Designing a minibinder for MHF histone-fold complex subunit 1

Our target is MHF histone-fold complex subunit 1 from Saccharomycetaceae.

Target sequence: MSTPSTQLEAQLKAKLWCVVEAQLRSDLPRNTVCTPSFVNALVELCYVQLVEMGRDLEAFAHHASRNVITEDDLALLLRKTPDLLALLEQ

Starting binder: MIIIGKKGEKILKKAKKEFQKKFKEFEKKGKGGRSEYLEFIIKLSGEINKKILKELLEEAEDEEEEEAAEKIYKIIPKIQKFMLKIVAEIVKNN

Predicted structure:
Amino acid sequence: MSTPSTQLEAQLKAKLWCVVEAQLRSDLPRNTVCTPSFVNALVELCYVQLVEMGRDLEAFAHHASRNVITEDDLALLLRKTPDLLALLEQ
Amino acid sequence: MIIIGKKGEKILKKAKKEFQKKFKEFEKKGKGGRSEYLEFIIKLSGEINKKILKELLEEAEDEEEEEAAEKIYKIIPKIQKFMLKIVAEIVKNN
Repeated sequence: MSTPSTQLEAQLKAKLWCVVEAQLRSDLPRNTVCTPSFVNALVELCYVQLVEMGRDLEAFAHHASRNVITEDDLALLLRKTPDLLALLEQ
Repeated sequence: MIIIGKKGEKILKKAKKEFQKKFKEFEKKGKGGRSEYLEFIIKLSGEINKKILKELLEEAEDEEEEEAAEKIYKIIPKIQKFMLKIVAEIVKNN
């Protein structure tokens, strides 16, 4: 079920760091450089938001007595957040 | 060359602390349903992102730094979009 939560957190943050760095490199002007500490601060900000979103989805799956949440379940959870639902359908 | 470093880092650390503080305050009032929880997180994230832009613009010393601040503001939602897709895929496949 769970590995030590510290190891999972480190793995998720590493993946998030790669995404953040790639997006910064893609969208910022060529003459603009972000320090590693700035990138880490952005990763930390995004991570805390992601954890709270993921915790709610995991609780929903446990309530439905399933190991897997379906796309219909996600649509129900997000029915009042159409911008987010549209994002997930891409 | 423009270096986004110490002042930007401080702004983002402050934003993280504000998010965590306001989320804890929301938890103390009791949770609504699951959609209310997600709606709050999305609204709070939007408020935090706007504050990040405002503070980055206040620290900007020239037009090039202002441009960088506006691009960072637009990058944050894109990152959130990717991470939400990752969460949805994990839940869908498990």

Nothing here is measured: every structure and every effect on binding is a computational prediction.

1. Against the starting design, the E9S, M83K mutant loses on predicted affinity. Ser9 still touches the target's Ser37 but lacks the hydrogen bond Glu9 makes. Lys83 leaves the target's Leu16 and Leu50 for Cys46 and a hydrogen bond to Gln49, while the binder's Gln80 loses its own bond there. A charge probably suits that greasy patch poorly, though either mutation could be responsible.

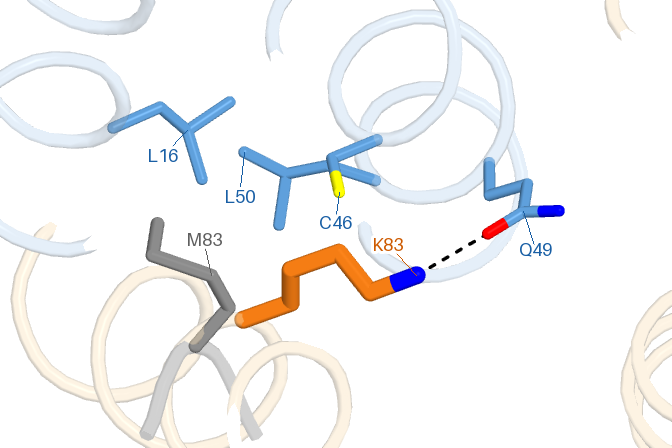
M83K beside target Leu16, Cys46, Gln49 and Leu50, with the old side chain gray, the new one orange and target residues blue. Throughout, dashed lines are the polar contacts of just the one model drawn; the text goes by what most predictions agree on, which may be fewer bonds.

2. With K81M, predicted binding improves. In the binder's third helix, Lys81 lies against the target's Leu87, whereas Met81 reaches Leu84 and Leu88. A flexible, uncharged side chain plausibly sits better among leucines. This mutant becomes our working design.

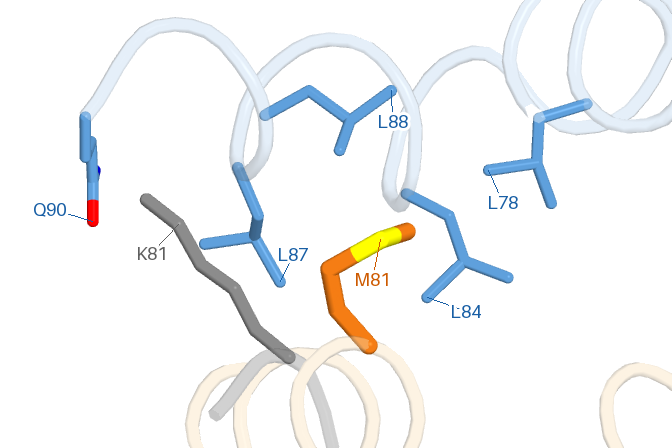
K81M with target Leu84, Leu87 and Leu88.

3. If I had to sum up the prediction for I75T with I79L in a word, it would be neutral. Thr75 keeps the target's Gln23 and Leu24, gives up Leu28 and hydrogen-bonds to Asp27. Leu79 keeps the isoleucine's neighbors and adds the target's Leu42. Gains and losses may cancel, and we keep neither mutation.

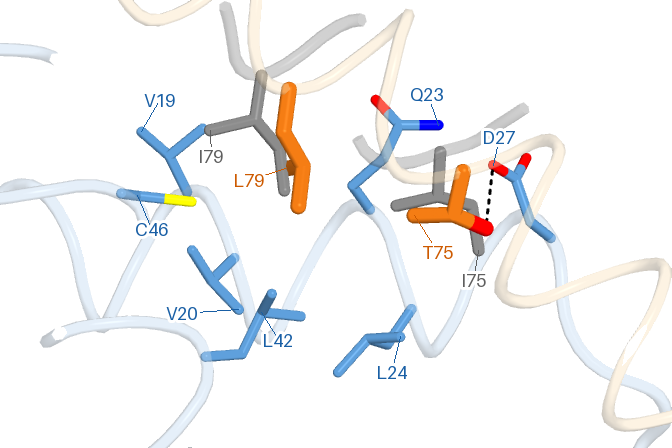
I79L and I75T with target Val20, Gln23, Leu24, Asp27 and Leu42.

4. Next come F19A and R34Q, and the computed verdict is a large loss. Phe19, in the first helix, spreads over the target's Val48, Gln49 and Glu52, while alanine only grazes Val48. Binder position 34 makes little contact before or after, so I suspect the missing ring.

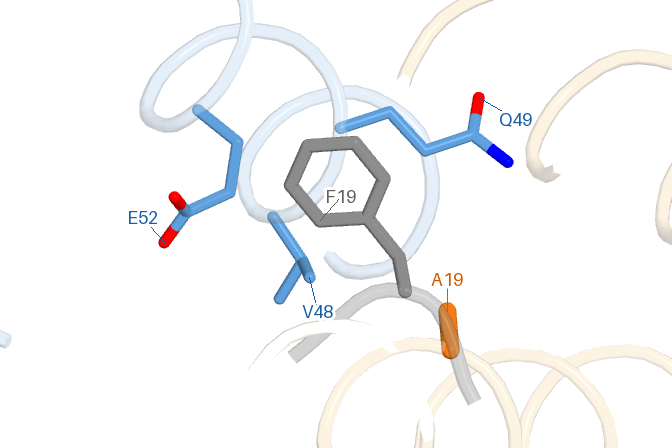
F19A with target Val48, Gln49 and Glu52.

5. Together, I2Y, A15W, F19S and P77S are likely to be very detrimental to binding. Tyr2 keeps the strand's backbone hydrogen bonds but loses contact with the target's Thr32. Trp15 engages the target's Leu45 less than alanine does, and binder position 77 stays peripheral. Ser19 again removes the ring's broad contact, though we cannot apportion the blame.

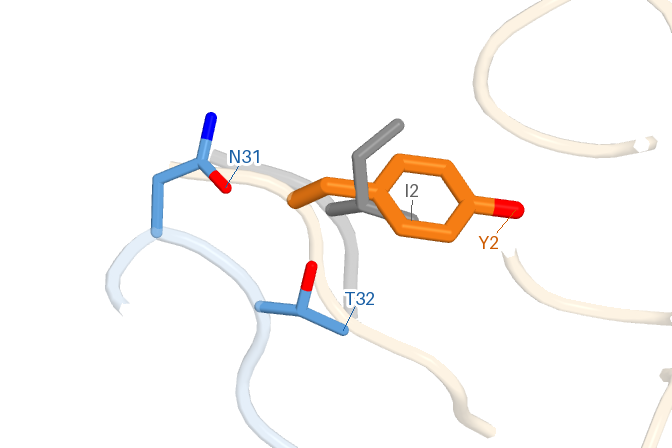
I2Y with target Asn31 and Thr32.

6. The modeled complex suggests that E9Y greatly loosens binding. Tyrosine rests against the target's Ser37 without the glutamate's hydrogen bond, and new contacts elsewhere do not compensate. Serine also loses this bond, so a well-placed acceptor seems valuable here.

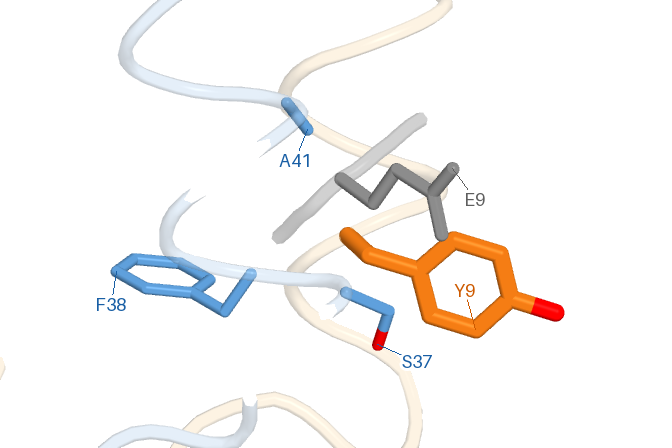
E9Y with target Ser37, Phe38 and Ala41.

7. Against the working design, the G5F, E9L, A15F, N94M mutant loses heavily on predicted affinity. It yields no reliable bound structure, so we cannot read its contacts. Beforehand, Gly5 lies near the target's Thr35 and Phe38, Glu9 bonds to Ser37, Ala15 meets Leu45, and Asn94 has no steady partner. Crowding and the loss of Glu9 are both possible causes.

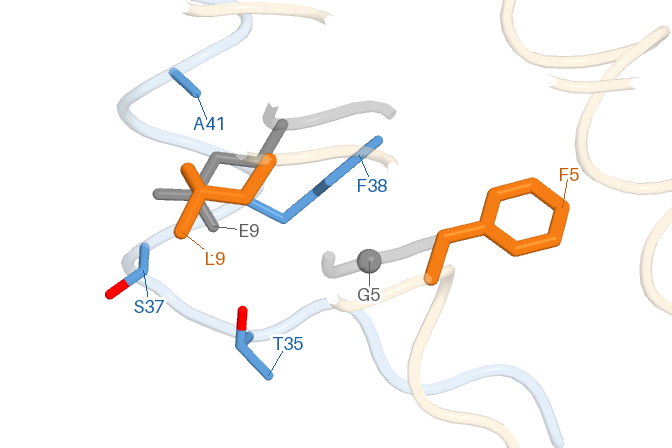
E9L and G5F with target Thr35, Ser37, Phe38 and Ala41.

8. With I4V and P77V, predicted binding improves. Val4 gives up the target's Thr32 but keeps Cys34, Phe38 and the backbone bonds to Val33 and Thr35. Val77 contacts the target's Glu89, where proline only skims Leu84 and Leu87. Removing a proline may also steady the third helix, but neither mutation is tested alone. Both go forward.

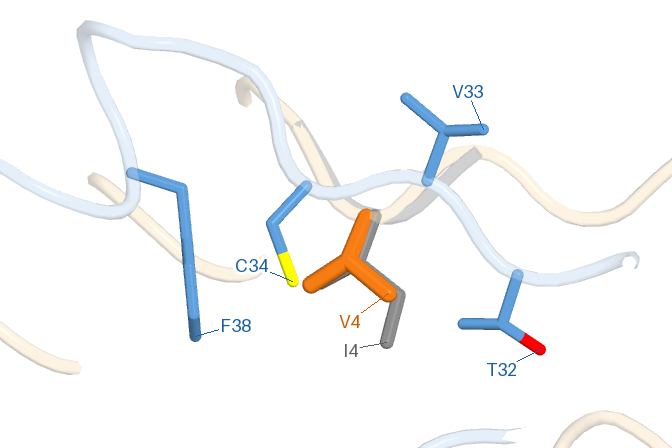
I4V with target Thr32, Val33, Cys34 and Phe38, the old binder overlaid on the new pose.

9. For K13D, E27R, K50F and E89D, the prediction in a word is worse. Arg27 removes a like-charge pairing with the target's Glu52 but makes little contact with it. Phe50 loses the lysine's hydrogen bond to the backbone of the target's Gln90, which may contribute. Binder positions 13 and 89 are marginal before and after, and the binder's Met83 slips off the target's Leu16.

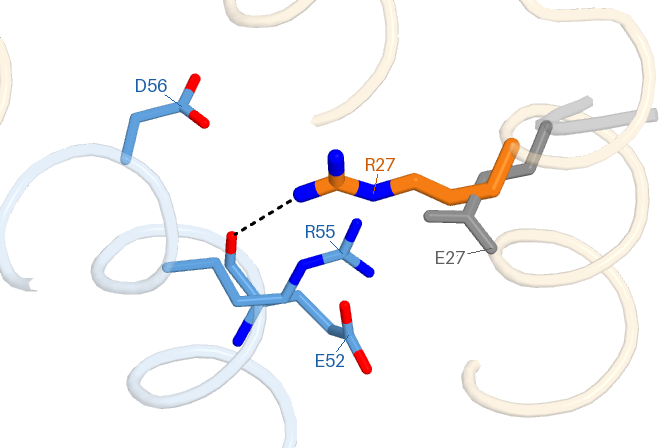
E27R with target Glu52, Arg55 and Asp56, the old binder overlaid on the new pose.

10. We turn to G8M, and the computed verdict is a large loss. Glycine, in the first helix, hardly reaches the target's Phe38. Methionine presses against it, and the binder's pose shifts. That shift may be the cost, but the contacts do not settle it.

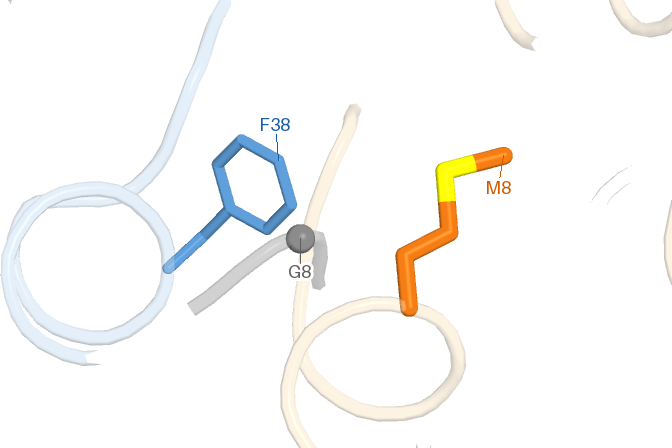
G8M with target Phe38.

11. The combination F23V, E39K, A68V and I75T is likely to benefit binding. Val68 fits against the target's Pro29 and Thr32, where alanine makes only glancing contact. Thr75 again trades the target's Leu28 for a hydrogen bond to Asp27, and the binder's Lys78 settles against Gln23 and Asp27. Val23 largely withdraws from the target's Glu52, which now bonds to the binder's Tyr37. Binder position 39 has no steady contact either way. The credit belongs to the set, and all four enter the working design.

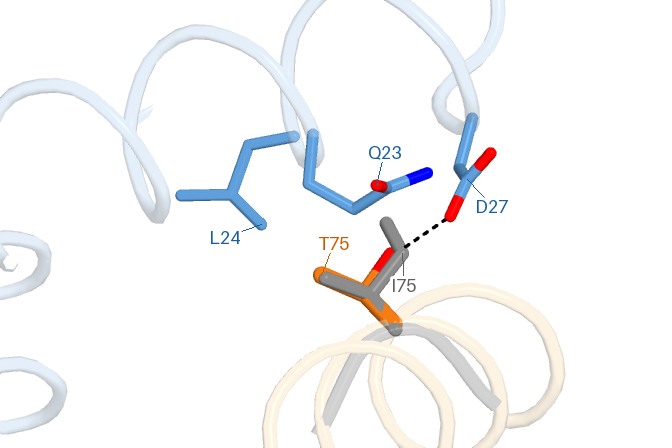
I75T with target Gln23, Leu24 and Asp27, the old binder overlaid on the new pose.

12. The model suggests that T75L loosens binding. Leucine keeps the target's Gln23 and Leu24 but cannot hydrogen-bond to Asp27, and the binder's Lys78 and Ile79 lose nearby contacts. This single change suggests that the threonine hydroxyl is useful.

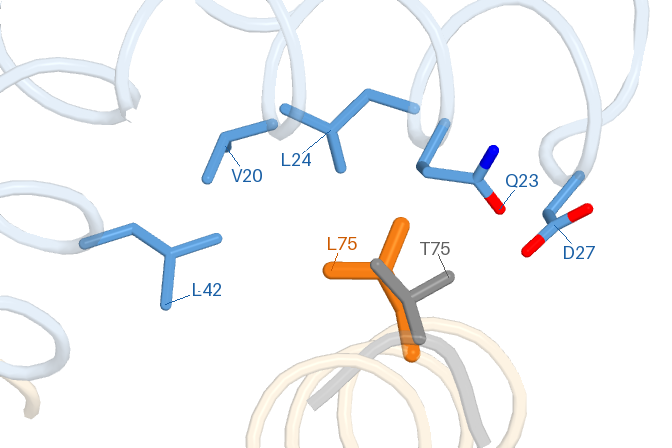
T75L with target Gln23, Leu24 and Asp27.

13. Against the working design, the F19N, Y37N, I72Y, A88V mutant loses heavily on predicted affinity, and no dependable complex emerges. It replaces Phe19, the Tyr37 that bonds to the target's Glu52, and the Ile72 that rests on the target's Leu28 and Phe38. Ala88 has no steady partner to lose. Any of the other three changes could matter.

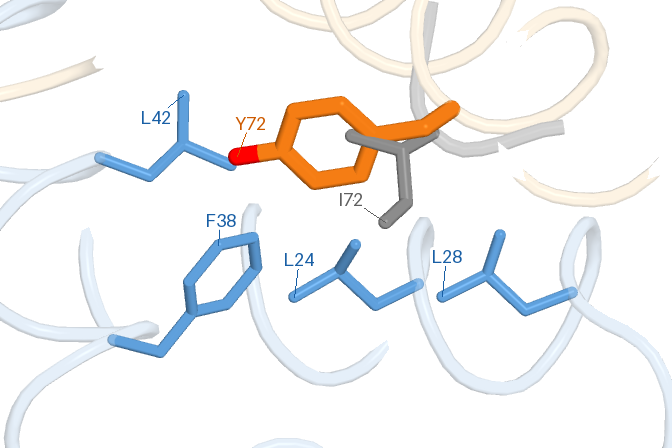
I72Y with target Leu24, Leu28, Phe38 and Leu42.

14. With T75F, predicted binding deteriorates. The ring reaches further, to the target's Val20 and Leu42, but loses the hydrogen bond to Asp27, and contacts from the binder's Lys78 and Ile79 are disturbed again. As with leucine, extra hydrophobic bulk seems a poor exchange for the hydroxyl.

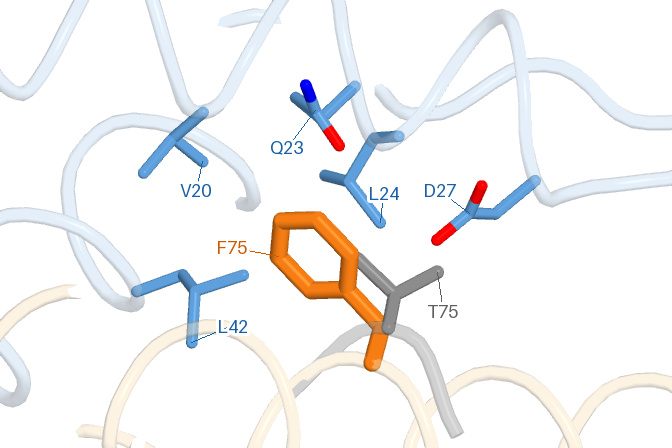
T75F with target Val20, Gln23, Leu24, Asp27 and Leu42.

15. My one word for the prediction on V4R with S35V is worse. Arg4 preserves the strand pairing and the contacts with the target's Cys34 and Phe38, and Val35 gains the target's Leu77. These contacts do not explain the loss, although a charge beside Phe38 may be costly.

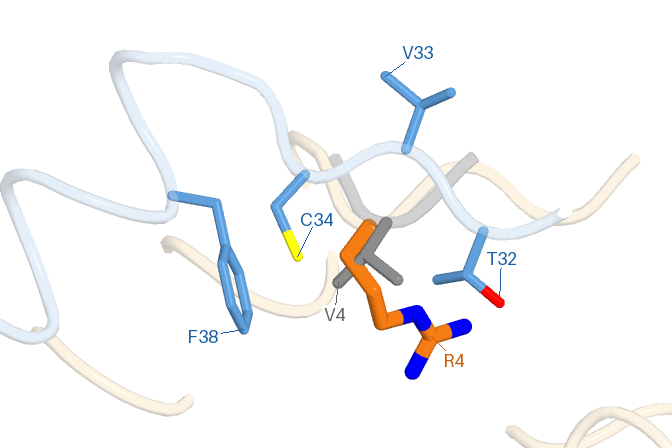
V4R with target Thr32, Val33, Cys34 and Phe38.

16. For I72G and V87A, the computed verdict is a loss. Gly72 gives up the target's Phe38 and most of its contact with Leu28. Ala87 leaves the target's Gly54 and only brushes Met53. Both mutations remove hydrophobic surface, and glycine may also weaken the helix.

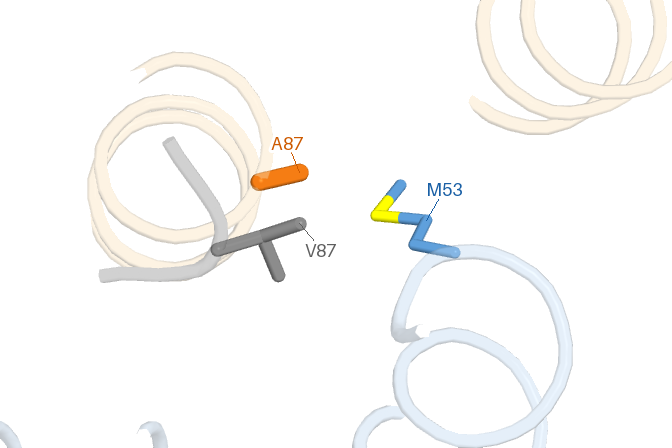
V87A with target Met53, the old binder overlaid on the new pose.

17. The pair R34I and Y37F, in the second helix, is likely to be detrimental to binding. Phe37 lies against the target's Glu52 and Arg55 but has no hydroxyl to bond with Glu52. Ile34 adds only a faint contact with the target's Asp56, where arginine has no steady one. The lost hydrogen bond is my leading suspect.

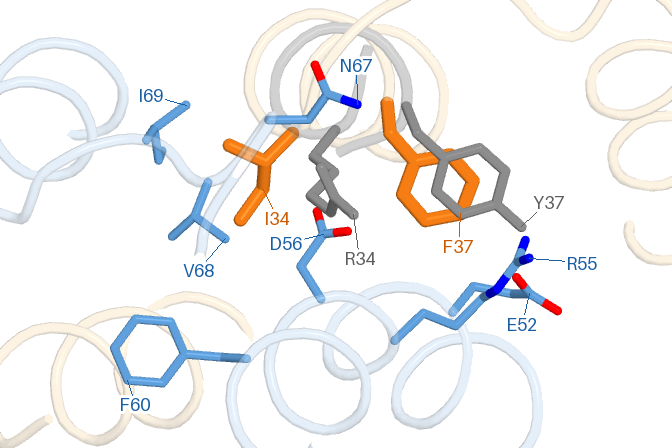
R34I and Y37F with target Glu52, Arg55 and Asp56.

18. The modeled complex suggests that G8F leaves binding about the same, so we retain glycine. The ring meets the target's Phe38, while the binder's Glu64 loses its hydrogen bond to the target's Asn31. Since the larger phenylalanine is tolerated, size alone is unlikely to explain the methionine result, although the working design has changed in between.

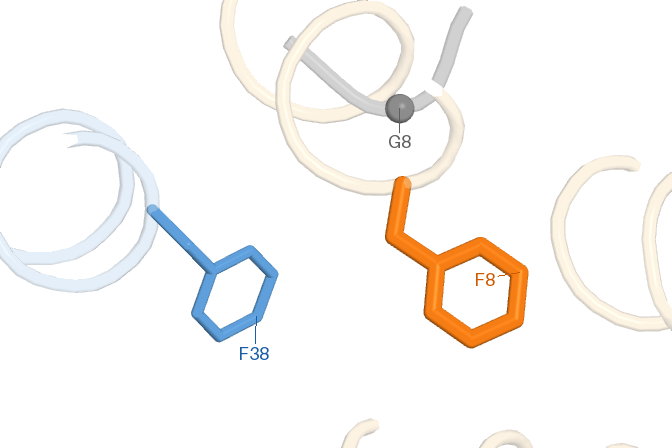
G8F with target Phe38.

The best design is therefore mutant 11, which carries I4V, F23V, E39K, A68V, I75T, P77V and K81M. It is predicted to bind far better than the start, with a confidently modeled interface.

Final binder: MIIVGKKGEKILKKAKKEFQKKVKEFEKKGKGGRSEYLKFIIKLSGEINKKILKELLEEAEDEEEEEVAEKIYKTIVKIQMFMLKIVAEIVKNN

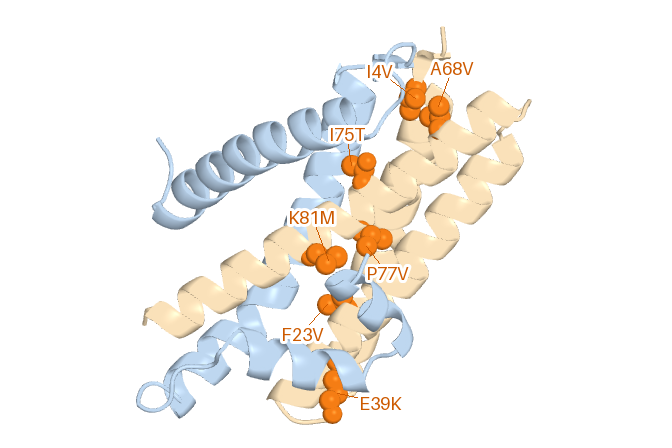
The final complex, with the target pale blue, the binder pale orange and side chains that differ from the start as orange spheres.

So what does this target want? The predictions favor a binder strand, through Ile2 and Val4, paired with the target's backbone from Asn31 to Thr35. They favor hydrophobic cover from the helices: Leu12 and Ile72 against the target's Phe38, the Phe19 ring over Val48 and Gln49, Val68 at Pro29, Met81 at Leu88, Met83 at Leu50 and Val87 at Gly54. Of these helical positions, only Met81 is tested alone.

They also favor specific polar partners: the binder's Glu9 for the target's Ser37, Thr75 for Asp27 and, less certainly, Tyr37 for Glu52. Salt bridges from the binder's Lys16 to Glu44 and Lys78 to Asp27 are present at both start and finish, but go untested.

On these predictions, we should avoid trading those hydrogen bonds for hydrophobic bulk and avoid methionine at binder position 8. More tentatively, we should avoid shrinking the binder's Phe19, Ile72 or Val87, or placing a charge at its positions 4 and 83.